The target was a halobacterial output domain-containing protein from Halobacteria.

Target sequence: MNSQELASPTLTVVELIAEKEKVDPVELQPPLHSVVDTEALDRMIESMSGDGRVEFQYCDYQVTVFGSGEVKIARITNNQSSSLVG

Starting minibinder sequence: PPPLSIEELREIIERFAKKAFERYKEEGEERAVEAFLREAREVLEEYVDEERVESMLEYGVLLLRETARVKLN

A model of the two together, with the target as the first chain:
Amino acid sequence: MNSQELASPTLTVVELIAEKEKVDPVELQPPLHSVVDTEALDRMIESMSGDGRVEFQYCDYQVTVFGSGEVKIARITNNQSSSLVG
Amino acid sequence: PPPLSIEELREIIERFAKKAFERYKEEGEERAVEAFLREAREVLEEYVDEERVESMLEYGVLLLRETARVKLN
């Protein structure tokens, strides 16, 4: 498996979420560009300092992309699908 | 037509992205992306619905751009 540490931010987002969801990236829906302008995101990250960050939500994940190119994702769990069992 | 496996779909995407990379080297990103989208969409439309095609095409464009970042920089 190829290292993803130096991949572009948008590719990294897609691959990390696909890995967490245990699916092939080609199966991930919806396309990331339906949520954010992926070209603009990559250009913005490339141009900002490593301390900058961009945040958005995609595929039920909170996504944070840093100017360094690092990507962090956290599953959004505000929905209570099992809260009324008793 | 009969459905393709996920591996076969990935191979299609990767093949067209590699082909488009040759155009990238000579004509730049805009022309390469345009060629990739046109050529890969034509094939993928026969096997997957429009919504899935758009996601697969996006992944291919991301791979094309990453290849260019690695090999041209």

All structures here were computer models, and all binding outcomes were predicted rather than measured.

## Mutant 1: helices 1 and 2

For I6P+E29K, the predicted binding outlook was positive. Binder I6 had rested against target D24 and E27, and proline kept the E27 contact. Binder E29 had no steady partner, whereas lysine formed a salt bridge with target E39, despite lying near the target's positive R43. The new charge pair plausibly helped, though neither replacement was tested alone. This mutant became the parent sequence.

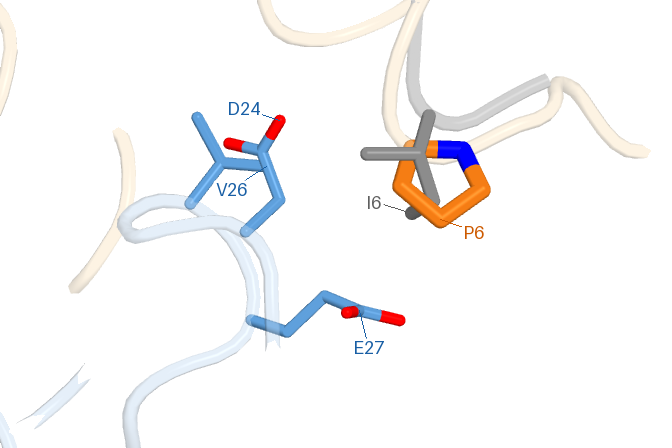
I6P beside target D24, V26 and E27, with the old side chain gray, the new one orange and target residues blue. These views use one predicted model apiece and draw its polar contacts as dashes; some don't hold up in repeat predictions, and the text doesn't count them.

## Mutant 2: smaller side chains

With I13V+E51A, predicted affinity rose relative to the parent sequence. Valine drew back from target V26, and position 51 still only grazed target Q29. Nearby, binder S55 eased off target P31, while binder R52 traded packing against target Q29 for a salt bridge with E27. These shifts did not clearly explain the gain. Both replacements were carried forward.

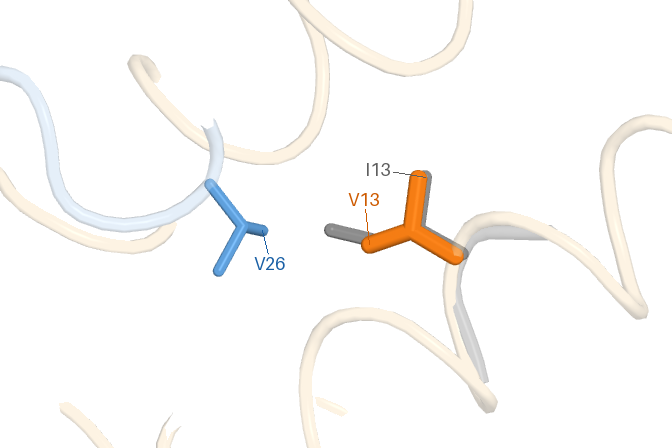
I13V beside target V26.

## Mutant 3: positions 55 and 59

S55I+Y59R sharply lowered predicted affinity. In the binder's helix 3, S55 had skimmed the target's L28–P31 loop, and Y59 had nestled among target L11, V14, P25 and V26, hydrogen bonding to E15. The mutant could not be placed reliably. Arginine probably suited that nonpolar patch poorly, and isoleucine may have crowded the loop.

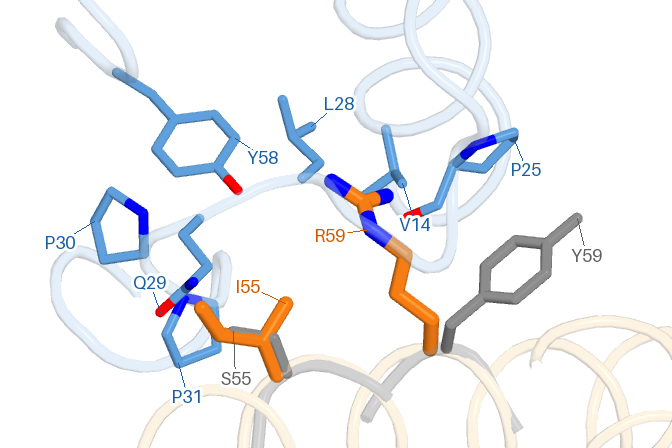
S55I+Y59R laid onto the parent's pose, near target V14, P25 and L28–P31.

## Mutant 4: lysine and valine

Built from the same parent sequence, R52K+Y59V was predicted to be a far weaker binder. Lysine did not keep the salt bridge to target E27. Valine still reached target P25 and V26 but lost L11, V14 and E15, and binder P6 lost a contact with target D24. Position 59 seemed to need reach as well as nonpolar character.

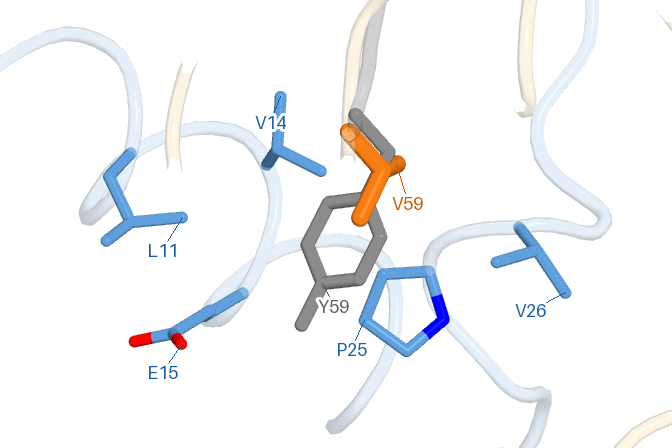
Y59V with target L11, V14, E15, P25 and V26.

## Mutant 5: two serines

Predicted affinity was compromised in L63S+N73S. Binder L63 had leaned on target L11, a contact serine gave up. The binder's terminal S73 gained a hydrogen bond to target Q4, but its Y59 lost hold of target V14 and E15. The leucine may therefore have both covered L11 and steadied the tyrosine one turn away.

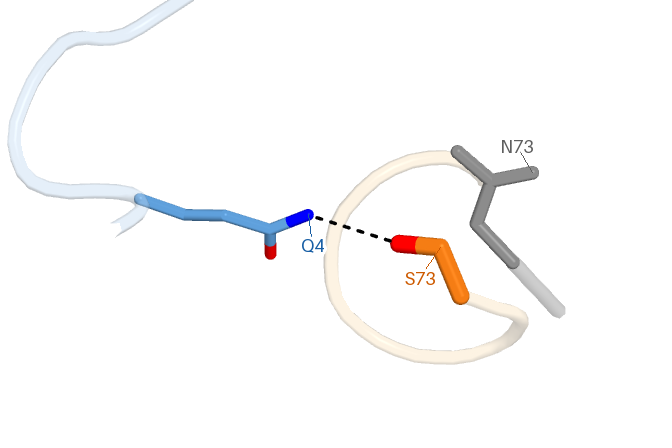
N73S beside target Q4.

## Mutant 6: positions 42 and 52

The computed verdict on E42R+R52A was roughly neutral for binding. Position 42, in helix 2, had no lasting target contact before or after. Alanine at 52 removed the salt bridge to target E27, suggesting that this pair was dispensable, as exposed salt bridges often are. The parent sequence stayed unchanged.

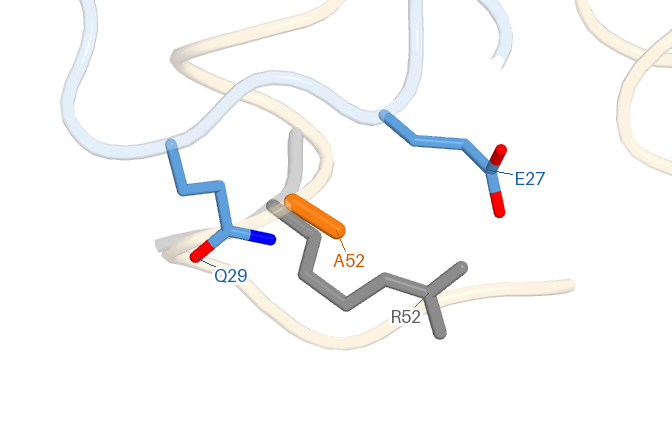
R52A with target E27 and Q29.

## Mutant 7: glutamate and phenylalanine

The modelled binding outlook for A51E+Y59F was negative. The restored glutamate, like alanine, only brushed target Q29. Phenylalanine kept target L11, P25 and V26, but lost V14 and had no hydroxyl to offer E15. That hinted at a role for the tyrosine's polar tip, although position 51 could have contributed.

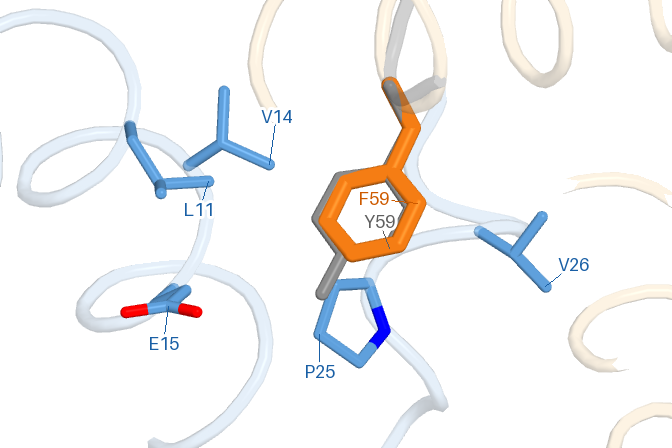
Y59F with target L11, V14, E15, P25 and V26.

## Mutant 8: positions 10 and 58

With R10Q+E58L, predicted affinity fell far below that of the parent sequence. Binder R10 had lain against target V26 and formed a salt bridge with D24. Binder E58 had sat against target P31 and L32, hydrogen bonding to the L32 and H33 backbone and the H33 side chain. No trustworthy complex emerged, perhaps because glutamine lacked the charge and leucine the hydrogen bond acceptors.

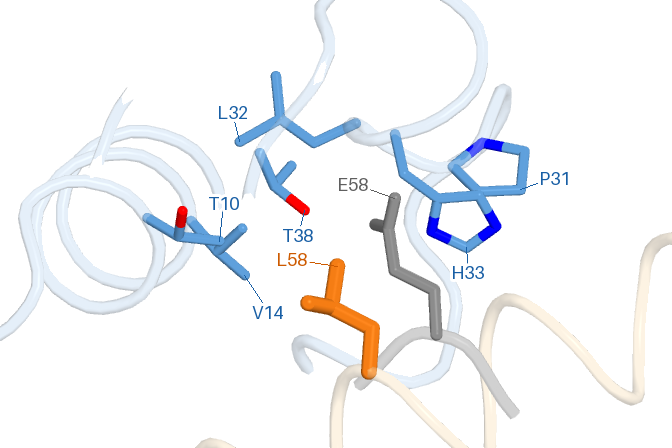
E58L near target P31, L32 and H33.

## Mutant 9: glutamine and proline

What E58Q+L62P did was cut predicted affinity steeply. Binder L62 had fitted among target T10, L11, V14 and T38, and the mutant's placement was uncertain. Proline, which lacks a backbone NH, probably distorted helix 3, while uncharged glutamine may have held the target's L32 and H33 backbone less well.

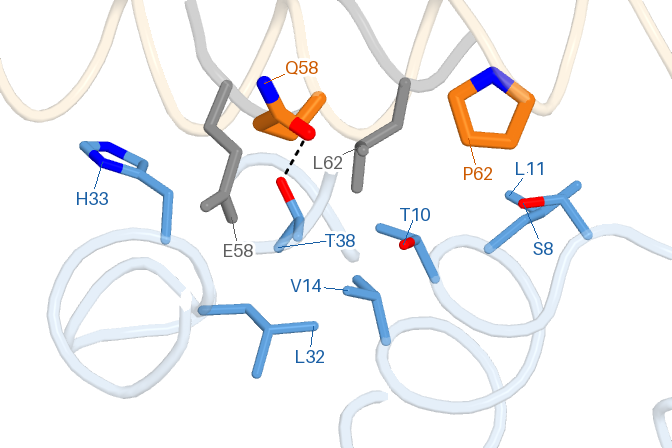
E58Q+L62P near target T10, L11, V14, L32, H33 and T38.

## Mutant 10: positions 51 and 55

Made from the parent sequence, A51Q+S55Y was modelled as much the weaker binder. Position 51 lost its faint touch on target Q29, while tyrosine pressed against target E27, L28, Q29 and P31, where serine had made only light contact. The added contacts did not explain the loss, though the ring may have been too bulky beside this loop.

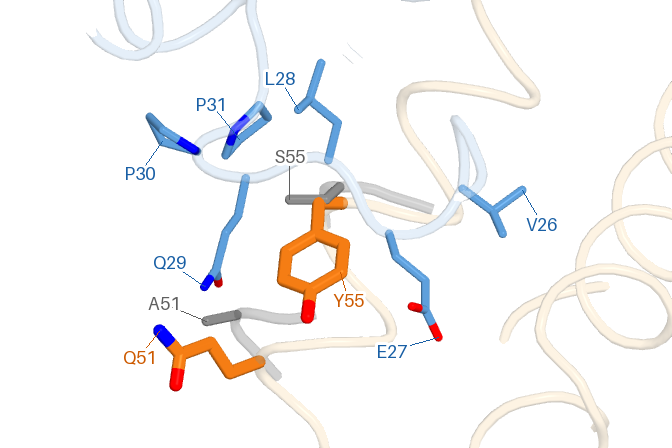
A51Q+S55Y along target V26–P31.

## Mutant 11: glycine and glutamine

For S55G+Y59Q, predicted affinity was severely compromised. No dependable binding arrangement was found. Glutamine could in principle hydrogen bond, but it had no aromatic face to spread over target L11, V14, P25 and V26. That seemed a likelier cause than losing serine's light touch on the target loop.

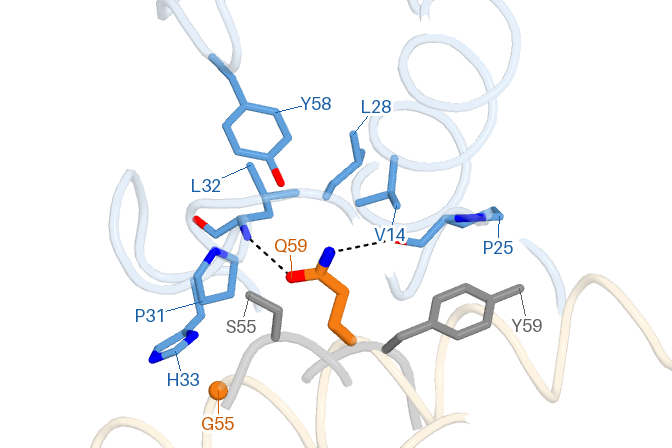
S55G+Y59Q near target V14, P25, L28 and P31.

## Mutant 12: positions 55 and 66

The prediction judged S55G+E66L strongly destabilizing for binding. Glycine still skimmed the target. Leucine preserved glutamate's packing against target A7 and L11 but lost its hydrogen bond to the S8 backbone. Binder Y59 also let go of target V14 and E15, and binder R69 of the target's L6 backbone. E66 may thus have helped align the whole helix.

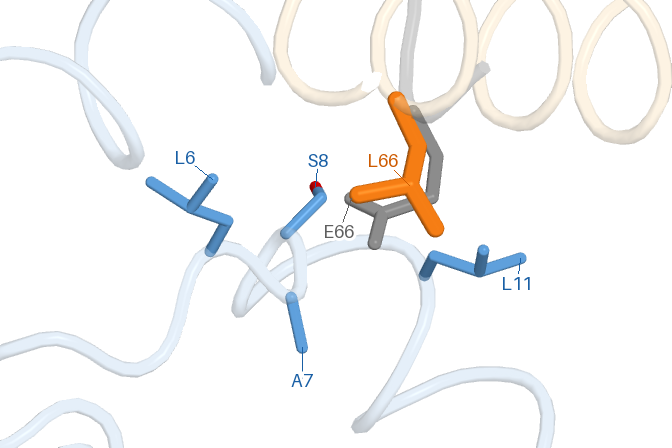
E66L with target L6, A7, S8 and L11.

## Mutant 13: leucine and glutamine

The predicted binding outlook for S55L+E58Q was strongly negative. Leucine settled against target Q29, P30 and P31. Glutamine touched target P31 and H33 but made none of glutamate's hydrogen bonds to L32 and H33. Similar shape apparently could not substitute for the carboxylate, though bulk at 55 might also have displaced it.

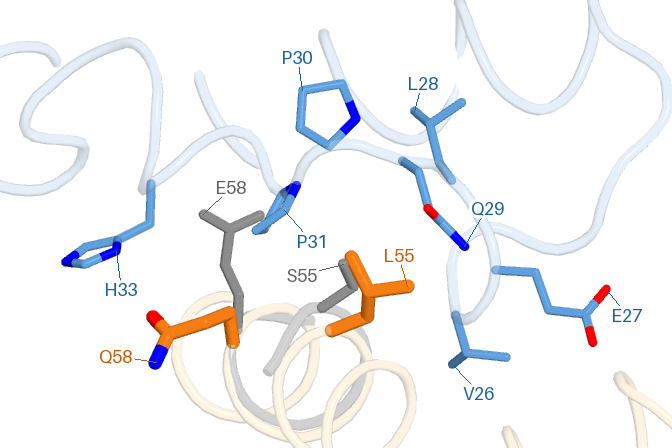
S55L+E58Q with target V26–P31 and H33.

## Mutant 14: positions 56 and 66

With M56E+E66K, computed affinity dropped far beneath that of the parent sequence. Binder M56 had covered target V26, a nonpolar partner ill suited to glutamate. Lysine at 66 could not accept a hydrogen bond from the target's S8 backbone. Either mismatch might have been responsible, but the model was too uncertain to show new contacts.

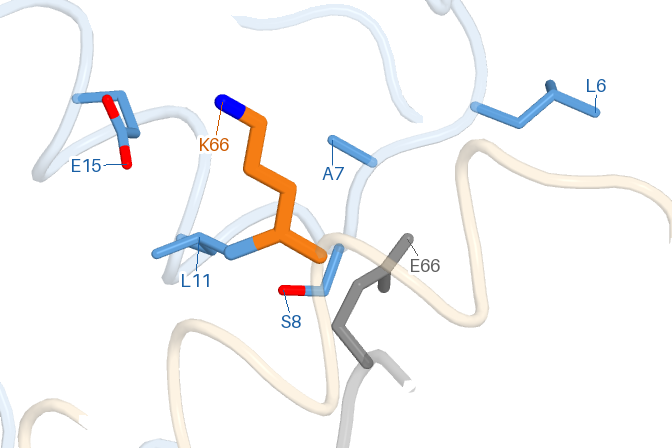
E66K with target L6, A7, S8, L11 and E15.

## Mutant 15: alanine and glycine

R52A+S55G left predicted affinity about the same. The salt bridge to target E27 again disappeared, and glycine grazed target V26, L28 and P31. This tolerance suggested that Y59Q and E66L had driven the losses in the earlier mutants containing S55G. The parent sequence was retained.

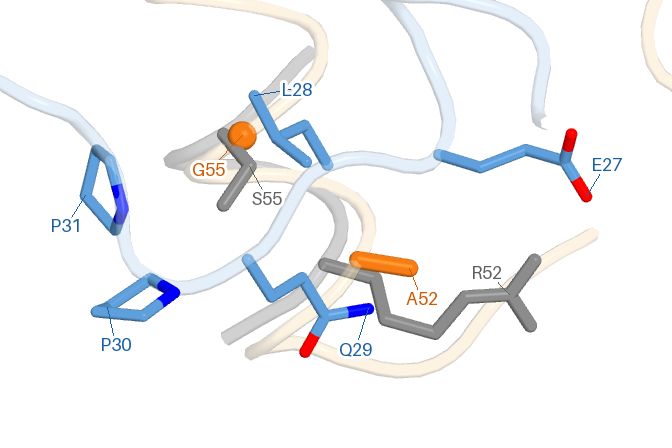
R52A+S55G along target E27–P31.

## Mutant 16: two arginines

Derived from the parent sequence, R10I+R65Y was expected to bind far more weakly. Binder R10 had paired with target D24, while binder R65 had formed a salt bridge with target E39 and a hydrogen bond with T38. The mutant found no convincing placement, plausibly because both positive charges were gone, though their effects could not be separated.

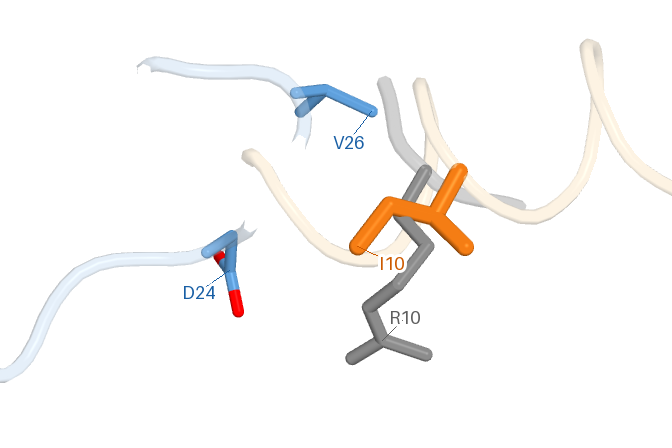
R10I with target D24 and V26.

## Mutant 17: positions 58 and 69

Predicted affinity was heavily impaired in E58L+R69Y. Binder R69 had hydrogen bonded to the target backbone at Q4 and L6, as binder E58 had at L32 and H33. The new complex could not be modelled reliably. Losing backbone bonds at both sites was a plausible cause, but R69's own share remained unknown.

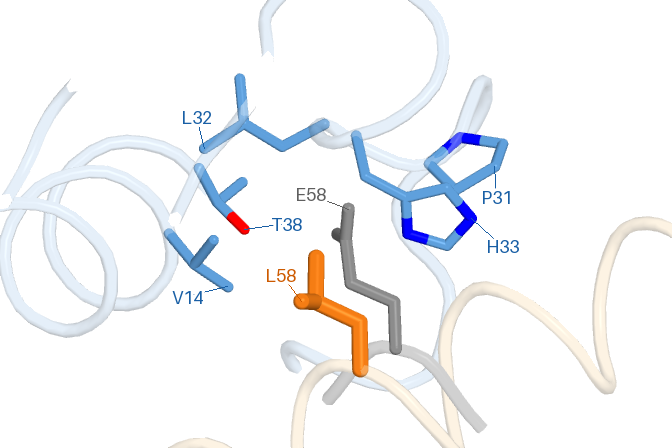
E58L with target V14, P31, L32, H33 and T38.

## What the predictions favored

The best design was mutant 2, carrying I6P+I13V+E29K+E51A. It had a confidently modelled interface and was predicted to bind far better than the start.

Final sequence: PPPLSPEELREIVERFAKKAFERYKEEGKERAVEAFLREAREVLEEYVDEARVESMLEYGVLLLRETARVKLN

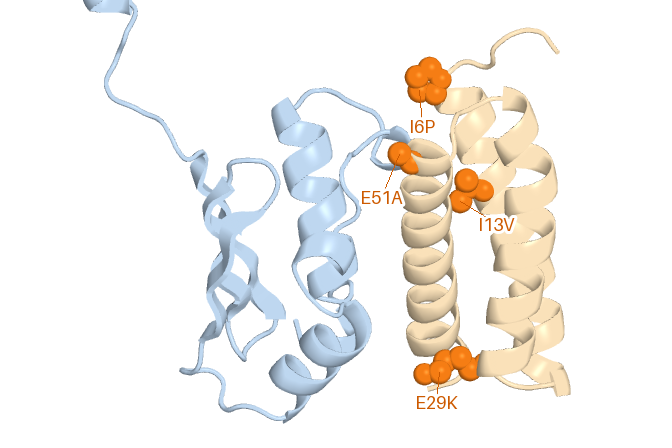
The final complex, with the target pale blue, the binder pale orange and side chains differing from the start as orange spheres.

The predictions favored an interface carried by the binder's helix 3, although paired replacements left each residue's role an inference. At its center, they favored tyrosine at 59, spanning target L11, V14, P25 and V26 and bonding to E15, with nonpolar binder M56, L62 and L63 around it. On either side, they favored glutamates at 58 and 66 to hold the target backbone, which binder R69 also reached. Positive side chains at binder 10, 29 and 65 complemented target D24 and E39.

Binder position 52 tolerated alanine, and 55 fared best when small. The changes to avoid, by these predictions, were bulk at 55, proline at 62, polar replacements in the nonpolar center, and loss of the tyrosine, either glutamate or the arginines at 10 and 65.